Mutations in a minibinder against a fungal oxidoreductase

A phenylalanine set in a glycine- and proline-rich loop was the landmark of this binding site, on an NADP-dependent oxidoreductase domain-containing protein from Dothideomycetes. Its partner was a 64-residue minibinder with two helices. All structures and effects on binding here came from a structure prediction model, so they are presumably sensible guesses, but none was measured.

Target sequence: MVKLVAGLMGSSVATGSTKLSSTDQLRPFLSILHNHNITELDTARVYNSGKSEEDLGAIPEAKDDFTIATKAPGFSPGSLTIEGIIANCNASLAALKQDRIELYYFHGPDRQTPLEQSCRAIDQLHQEGKIKKFGLSNFNRAEVEEVHSTCAARGWLLPSVYQGGFNPLSRAAEEQLFPTLRKLNMSFYAFSPLGGGYFSKSTEELRVPPAGGRFDQMKHFKSMYVNDLSLELHDMLSSACAEEGVTLKAATLRYLAHHSALGSQDAIILGASSQGQMEENLEACEAGPLPGSVVAAFETLWARYKGHGYSEMYCV

Starting binder: MKLEYTVSSQKDPDSYLDFLYTLQYLVDKGELKGVLDEEQKQEIRDAVKELKEEGFDFEFDFGE

In silico complex, binder last:
Amino acid sequence: MVKLVAGLMGSSVATGSTKLSSTDQLRPFLSILHNHNITELDTARVYNSGKSEEDLGAIPEAKDDFTIATKAPGFSPGSLTIEGIIANCNASLAALKQDRIELYYFHGPDRQTPLEQSCRAIDQLHQEGKIKKFGLSNFNRAEVEEVHSTCAARGWLLPSVYQGGFNPLSRAAEEQLFPTLRKLNMSFYAFSPLGGGYFSKSTEELRVPPAGGRFDQMKHFKSMYVNDLSLELHDMLSSACAEEGVTLKAATLRYLAHHSALGSQDAIILGASSQGQMEENLEACEAGPLPGSVVAAFETLWARYKGHGYSEMYCV
Amino acid sequence: MKLEYTVSSQKDPDSYLDFLYTLQYLVDKGELKGVLDEEQKQEIRDAVKELKEEGFDFEFDFGE
């Protein structure tokens, strides 16, 4: 069964608005996670301008009951210099009020900084006891291979986790990345399990054009994955779920947890906007395998959608 | 300094929100002053408006 990790970005299109921006709101949320045997939290230096990490640091239960993963800011030139990584890791340790981060990611690539410099920073932090495991997010397959070979050649801490987008509407990583991760002994942690709202909304809700009148000029996020084919497939999938008395959202989470290419070494990053939504999502994953007819509907979804629309929406 | 991502390269609202958090962090540290042109700023404003219309409780401050 696939491991569940709690994501603390605080917002998701699938869940709408979220308010995990104070200790009063965060503490009960952590209690629900603990009661469901969740042991890992995922955050980042940049979330809520550093407040996500600060709020966790203000709650003793966060480090007492969980391991915490966080991320060095990436994407911008110079973000993954040795100085940048060390400064941001120290800022995260200070905010979290911890001496060691269990899992520390590069949040995204800095393609202007040589990877050897970035990887040297990771090994330095590891030798100092400040991080235990190293992960990558938003790196393509060639970059993952280069990071791993660089670290291996120098006897440095190897990356062991990749965090990327994965859901039944977008499974490209299954063929294009998972074989490499398996060869390199790396886990895949799936974010966006509900596909930007595709798996949490009704077919009728997906058909409604966005308000505001700039629909065709702005390429609204919804229009990127809503088309005639995806709506047809959504209706087919929703009907199969309804016939078995399972909501589409619950079926999607159960599919990923029990029937997908994610294995026992992998994880699903679960987010939620409220305590009630998180508990609902956890209970769905705990409900076990789906009926064969629902699994077949998910496989039909991918078989028909692969290579169409936004089936390649995530970095691989 | 050039950013690796734009609105058109972020094809999932969760990934774009992640990107906006990264940009806001850089603005807060004073690292984006003079980096964004008006077209890029307007693209960000439009994306934030769309996210708010979808129910996200998110604000972006250019630091100006």

At the start, the binder's N-terminal loop lay over that phenylalanine, F75. Its first helix reached polar target residues such as H107 and S192, along with V46 and Y47, while its second helix met target H220 and F221. Each variant was made from, and compared with, the best design so far, called the baseline.

D14L, in the binder's first helix, scored about level with the baseline. The aspartate had hydrogen-bonded to target S192, whereas leucine rested against S192 and M9, and binder D18 lost its bond to target Y47. New packing may have roughly offset the lost polar contacts. D14 was kept.

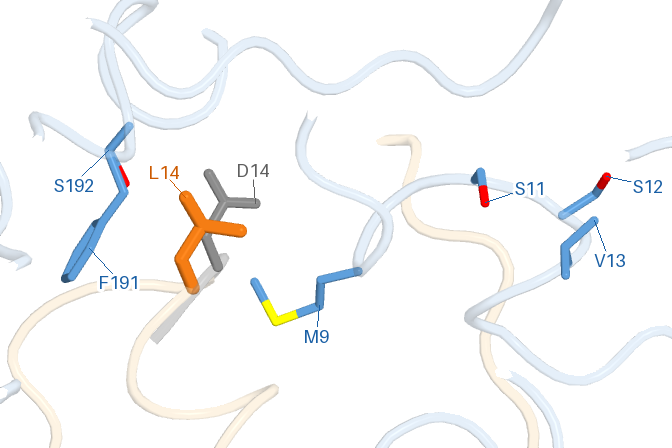
D14L near target M9, F191 and S192, with the old side chain in gray, the new one in orange and target residues in blue. Here and below, any dashes link polar atoms that lie close in one sampled model; the text counts only contacts that most of the models share.

D12H, in the loop just before that helix, was less likely to bind, by the model. The aspartate had touched target M313 and Y314 and hydrogen-bonded to the latter. With histidine, the binder could not be placed reliably, so it is only an inference that a bulkier ring without the negative charge suited this spot poorly. The mutation was dropped.

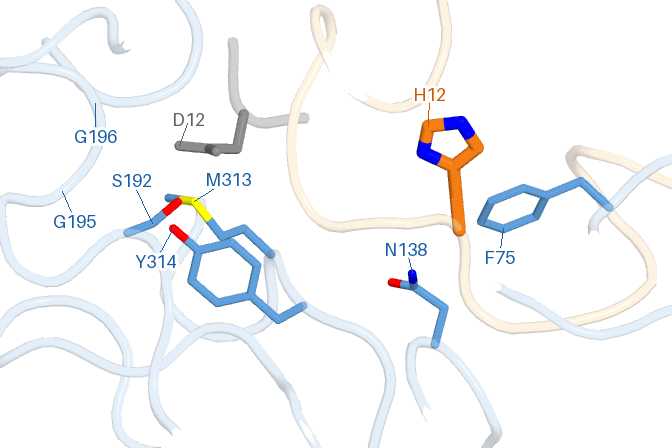
D12H laid onto the earlier design's pose, near target S192, M313 and Y314.

Q10F, in the same binder loop, came out ahead in the prediction. Glutamine had only grazed target F221 and M224, but the new ring settled against target F75, plausibly burying nonpolar surface on both partners. The pose also shifted, bringing binder V7 to target Q217 and binder D14 to target F191, while the salt bridge from binder E4 to target R111 broke. This variant became the baseline.

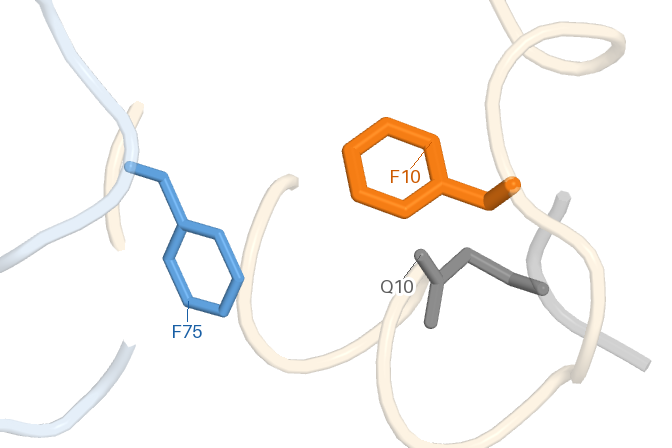
Q10F beside target F75.

Y25E, in the first helix, scored below the new baseline. The tyrosine had lain against target R45, V46 and S49, with hydrogen bonds to R45 and N88. Glutamate might seem a natural partner for an arginine, but the model found no dependable pose for the variant. Probably a charge could not replace the ring's reach and broad surface, and Y25 stayed.

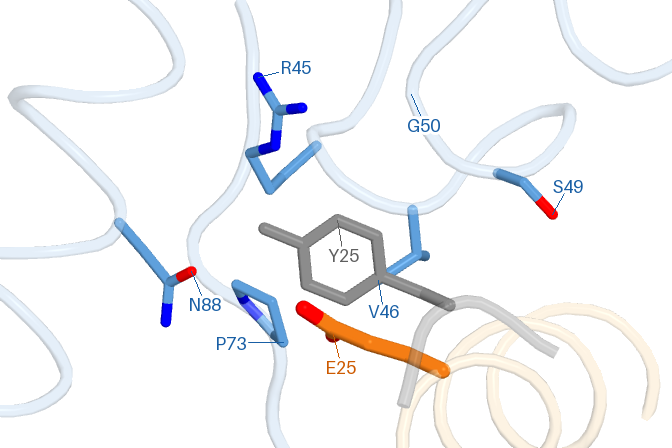
Y25E with target R45, V46, S49 and N88.

T22F, one turn earlier in the helix, was predicted to diminish binding. Threonine had made only marginal contact with target V46, G74 and F75. Phenylalanine met target P73 and S76 instead, and the binder's second helix lost contacts with target F215 and A211. The ring may have been too large to fit without disturbing the rest of the interface, and it was not retained.

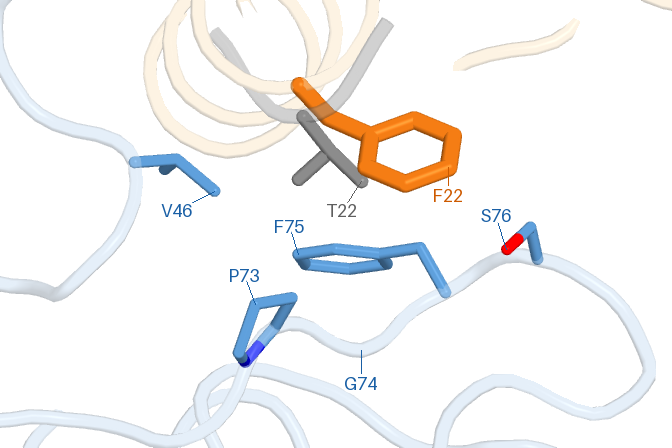
T22F with target V46 and the loop from P73 to S76.

T22N, at the same position, scored far above the baseline. Where threonine had hardly reached the target, asparagine nestled against V46 and F75 and hydrogen-bonded to both H107 and the G74 backbone. An amide can donate and accept hydrogen bonds, which likely let it bridge these two parts of the site. The pose moved again, with binder Y5 bonding to the backbone of target P109 and binder V7 leaving target Q217 for H220. N22 joined F10 in the baseline.

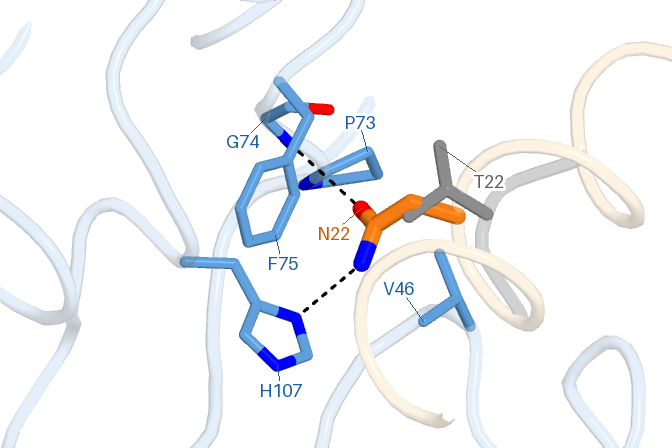
T22N with target V46, G74, F75 and H107.

D12E left the prediction essentially unchanged. In this baseline the binder's aspartate rested on target Y314 without its original hydrogen bond, and the longer glutamate merely skirted target F191, S192, M313 and their neighbours. Together with the histidine result, this suggested that the position accepted either acid more readily than a ring, although the two were tested in different backgrounds. D12 remained.

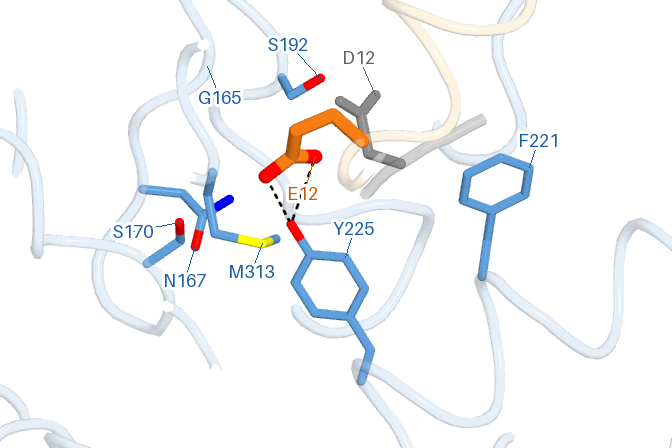
D12E among target N167, S192, Y225 and M313.

N22Q, which lengthened the binder's amide side chain by one methylene, was inferior by the score. Glutamine preserved the packing on target V46 and F75 and the hydrogen bonds to G74 and H107, and even added packing on H107, so the local contacts did not explain the result. Farther away, the binder's N-terminal loop lost hydrogen bonds to target P109 and H220 while gaining one to R111. Perhaps the extra length nudged the whole binder into a less favorable position. Asparagine was kept.

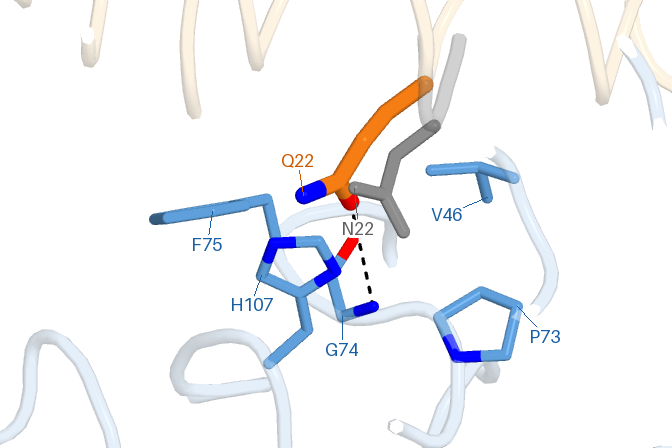
N22Q with target V46, G74, F75 and H107.

Y21I, next door in the first helix, was predicted to boost binding. Tyrosine had spread across target M9, V13, V46 and Y47, while isoleucine touched only V46 and Y47. The binder resettled, giving up its hydrogen bonds to target H220 and bringing its own M1, L3 and V7 against target Q112, P77 and F215, respectively. A compact hydrophobic side chain may have let the helix seat better despite covering less of the target itself. I21 was carried forward with F10 and N22.

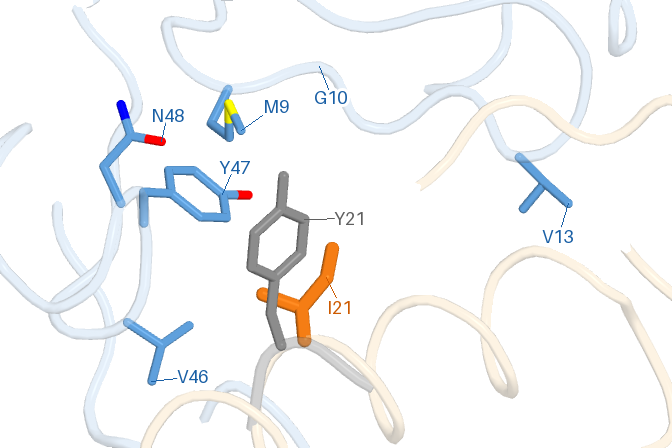
Y21I with target M9, V13, V46 and Y47.

F19Y, also in the first helix, came out neither ahead nor behind. Both rings leaned on target F75, and the added hydroxyl found no hydrogen-bond partner on the target. The binder's N-terminal loop exchanged some contacts for others, apparently to little net effect. The baseline kept F19.

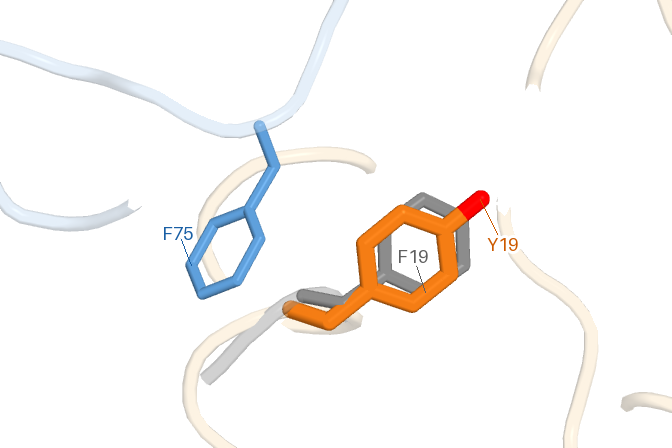
F19Y beside target F75.

With E50W, in the second helix, the model judged the binder less likely to bind. Glutamate had fitted against target G213, R214, F215 and M218, hydrogen-bonding to the backbone of R214 and F215. Tryptophan lay against target M218, F221 and K222 and made neither bond. A carboxylate is well suited to the exposed backbone NH groups of a loop, and hydrophobic bulk seemed a poor substitute. E50 stayed.

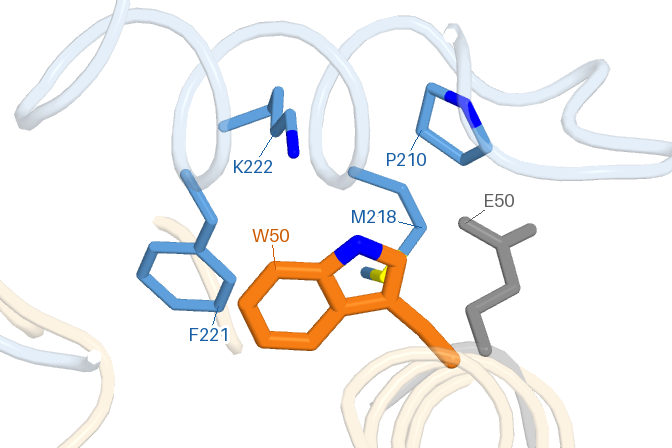
E50W near target M218, F221 and K222, with the old binder laid onto the new pose.

F56N, in the binder's C-terminal loop, came out behind in the prediction. The phenylalanine had packed against target F221, whereas asparagine only brushed target V13. Binder V7 and A47 also lost their hold on target F215. A new hydrogen bond from binder S15 to target N138 apparently did not make up for the lost nonpolar contact, and the mutation was discarded.

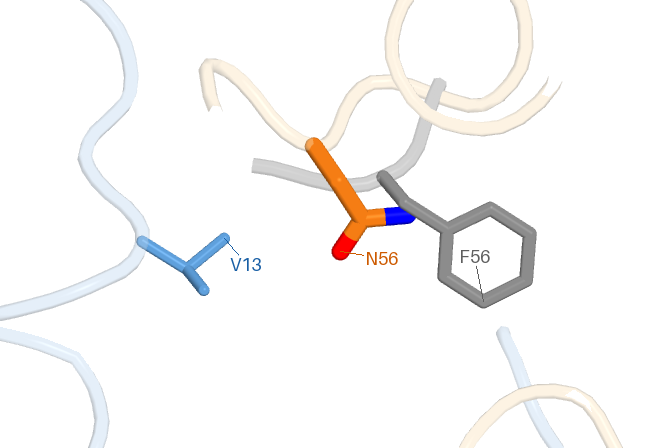
F56N near target V13, with the old binder laid onto the new pose.

E59M, farther along that loop, scored below the baseline. Glutamate had been just within reach of target K19, and methionine made no consistent contact with the target. A weak charge attraction may have been lost, but so slight a contact explained little. Elsewhere, binder E50 came close to the like charge of target D216, and the backbone of binder F10 lost its bond to target Q217. E59 was retained.

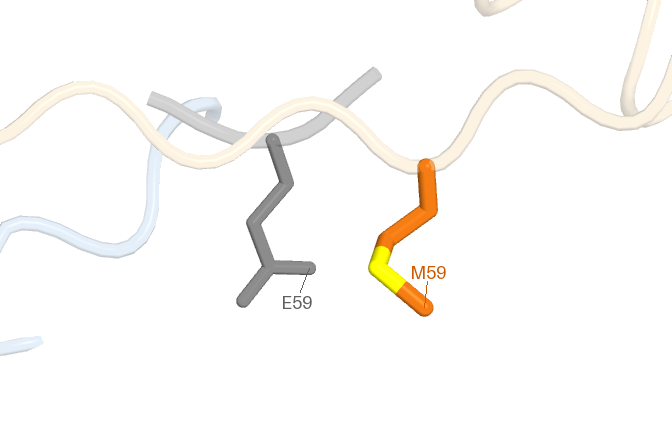
E59M, with the old binder laid onto the new pose and no target residue close enough to draw.

P13W, at the start of the binder's first helix, proved inferior by the score. Proline had sat against target F221 and M224, while tryptophan kept F221 and traded M224 for Y225. The binder's N-terminal loop moved from target P77, F215 and Q217 toward H220 and F221. Proline often suits the first turn of a helix, so losing its rigidity may have mattered as much as adding bulk. P13 was kept.

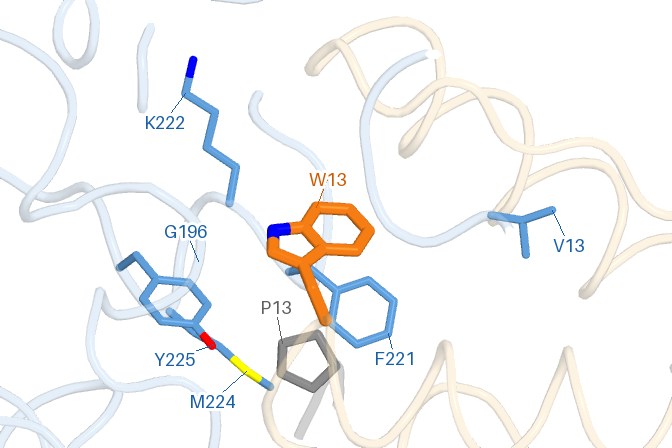
P13W with target F221, M224 and Y225.

The best design overall was Q10F/Y21I/T22N, which scored far above the starting binder and had a confidently predicted interface.

Final binder: MKLEYTVSSFKDPDSYLDFLINLQYLVDKGELKGVLDEEQKQEIRDAVKELKEEGFDFEFDFGE

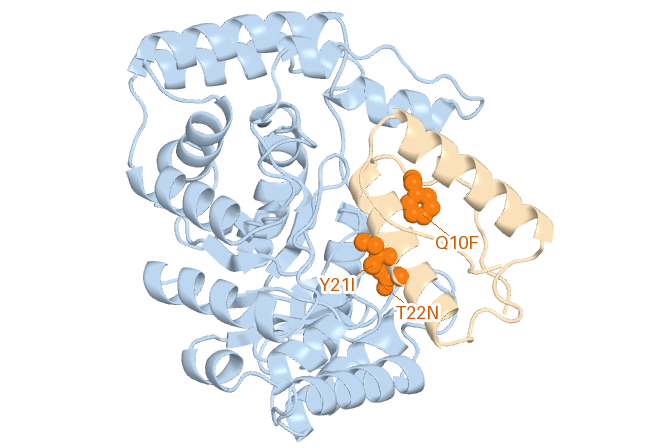
The final complex, with the target in pale blue, the binder in pale orange and the side chains of Q10F/Y21I/T22N as orange spheres.

Against this target, the predictions favored a binder that surrounded target F75 and satisfied the polar groups beside it. That meant aromatic rings at binder positions 10 and 19 and, above all, asparagine at 22 to bridge target G74 and H107, with binder D18 also bonding to that histidine. Around target V46, they favored a compact hydrophobic residue at binder position 21 and tyrosine at 25. Across the site, they favored glutamate at binder position 50 for the backbone of target R214 and F215, and proline at binder position 13 and phenylalanine at 56 against target F221.

There was some latitude in the binder, since leucine at 14, glutamate at 12 and tyrosine at 19 each made little difference where tested. The predictions argued against histidine at 12, large rings at 13, 22 or 50, a longer amide at 22, methionine at 59, and replacing the aromatics at 25 and 56 with smaller polar side chains.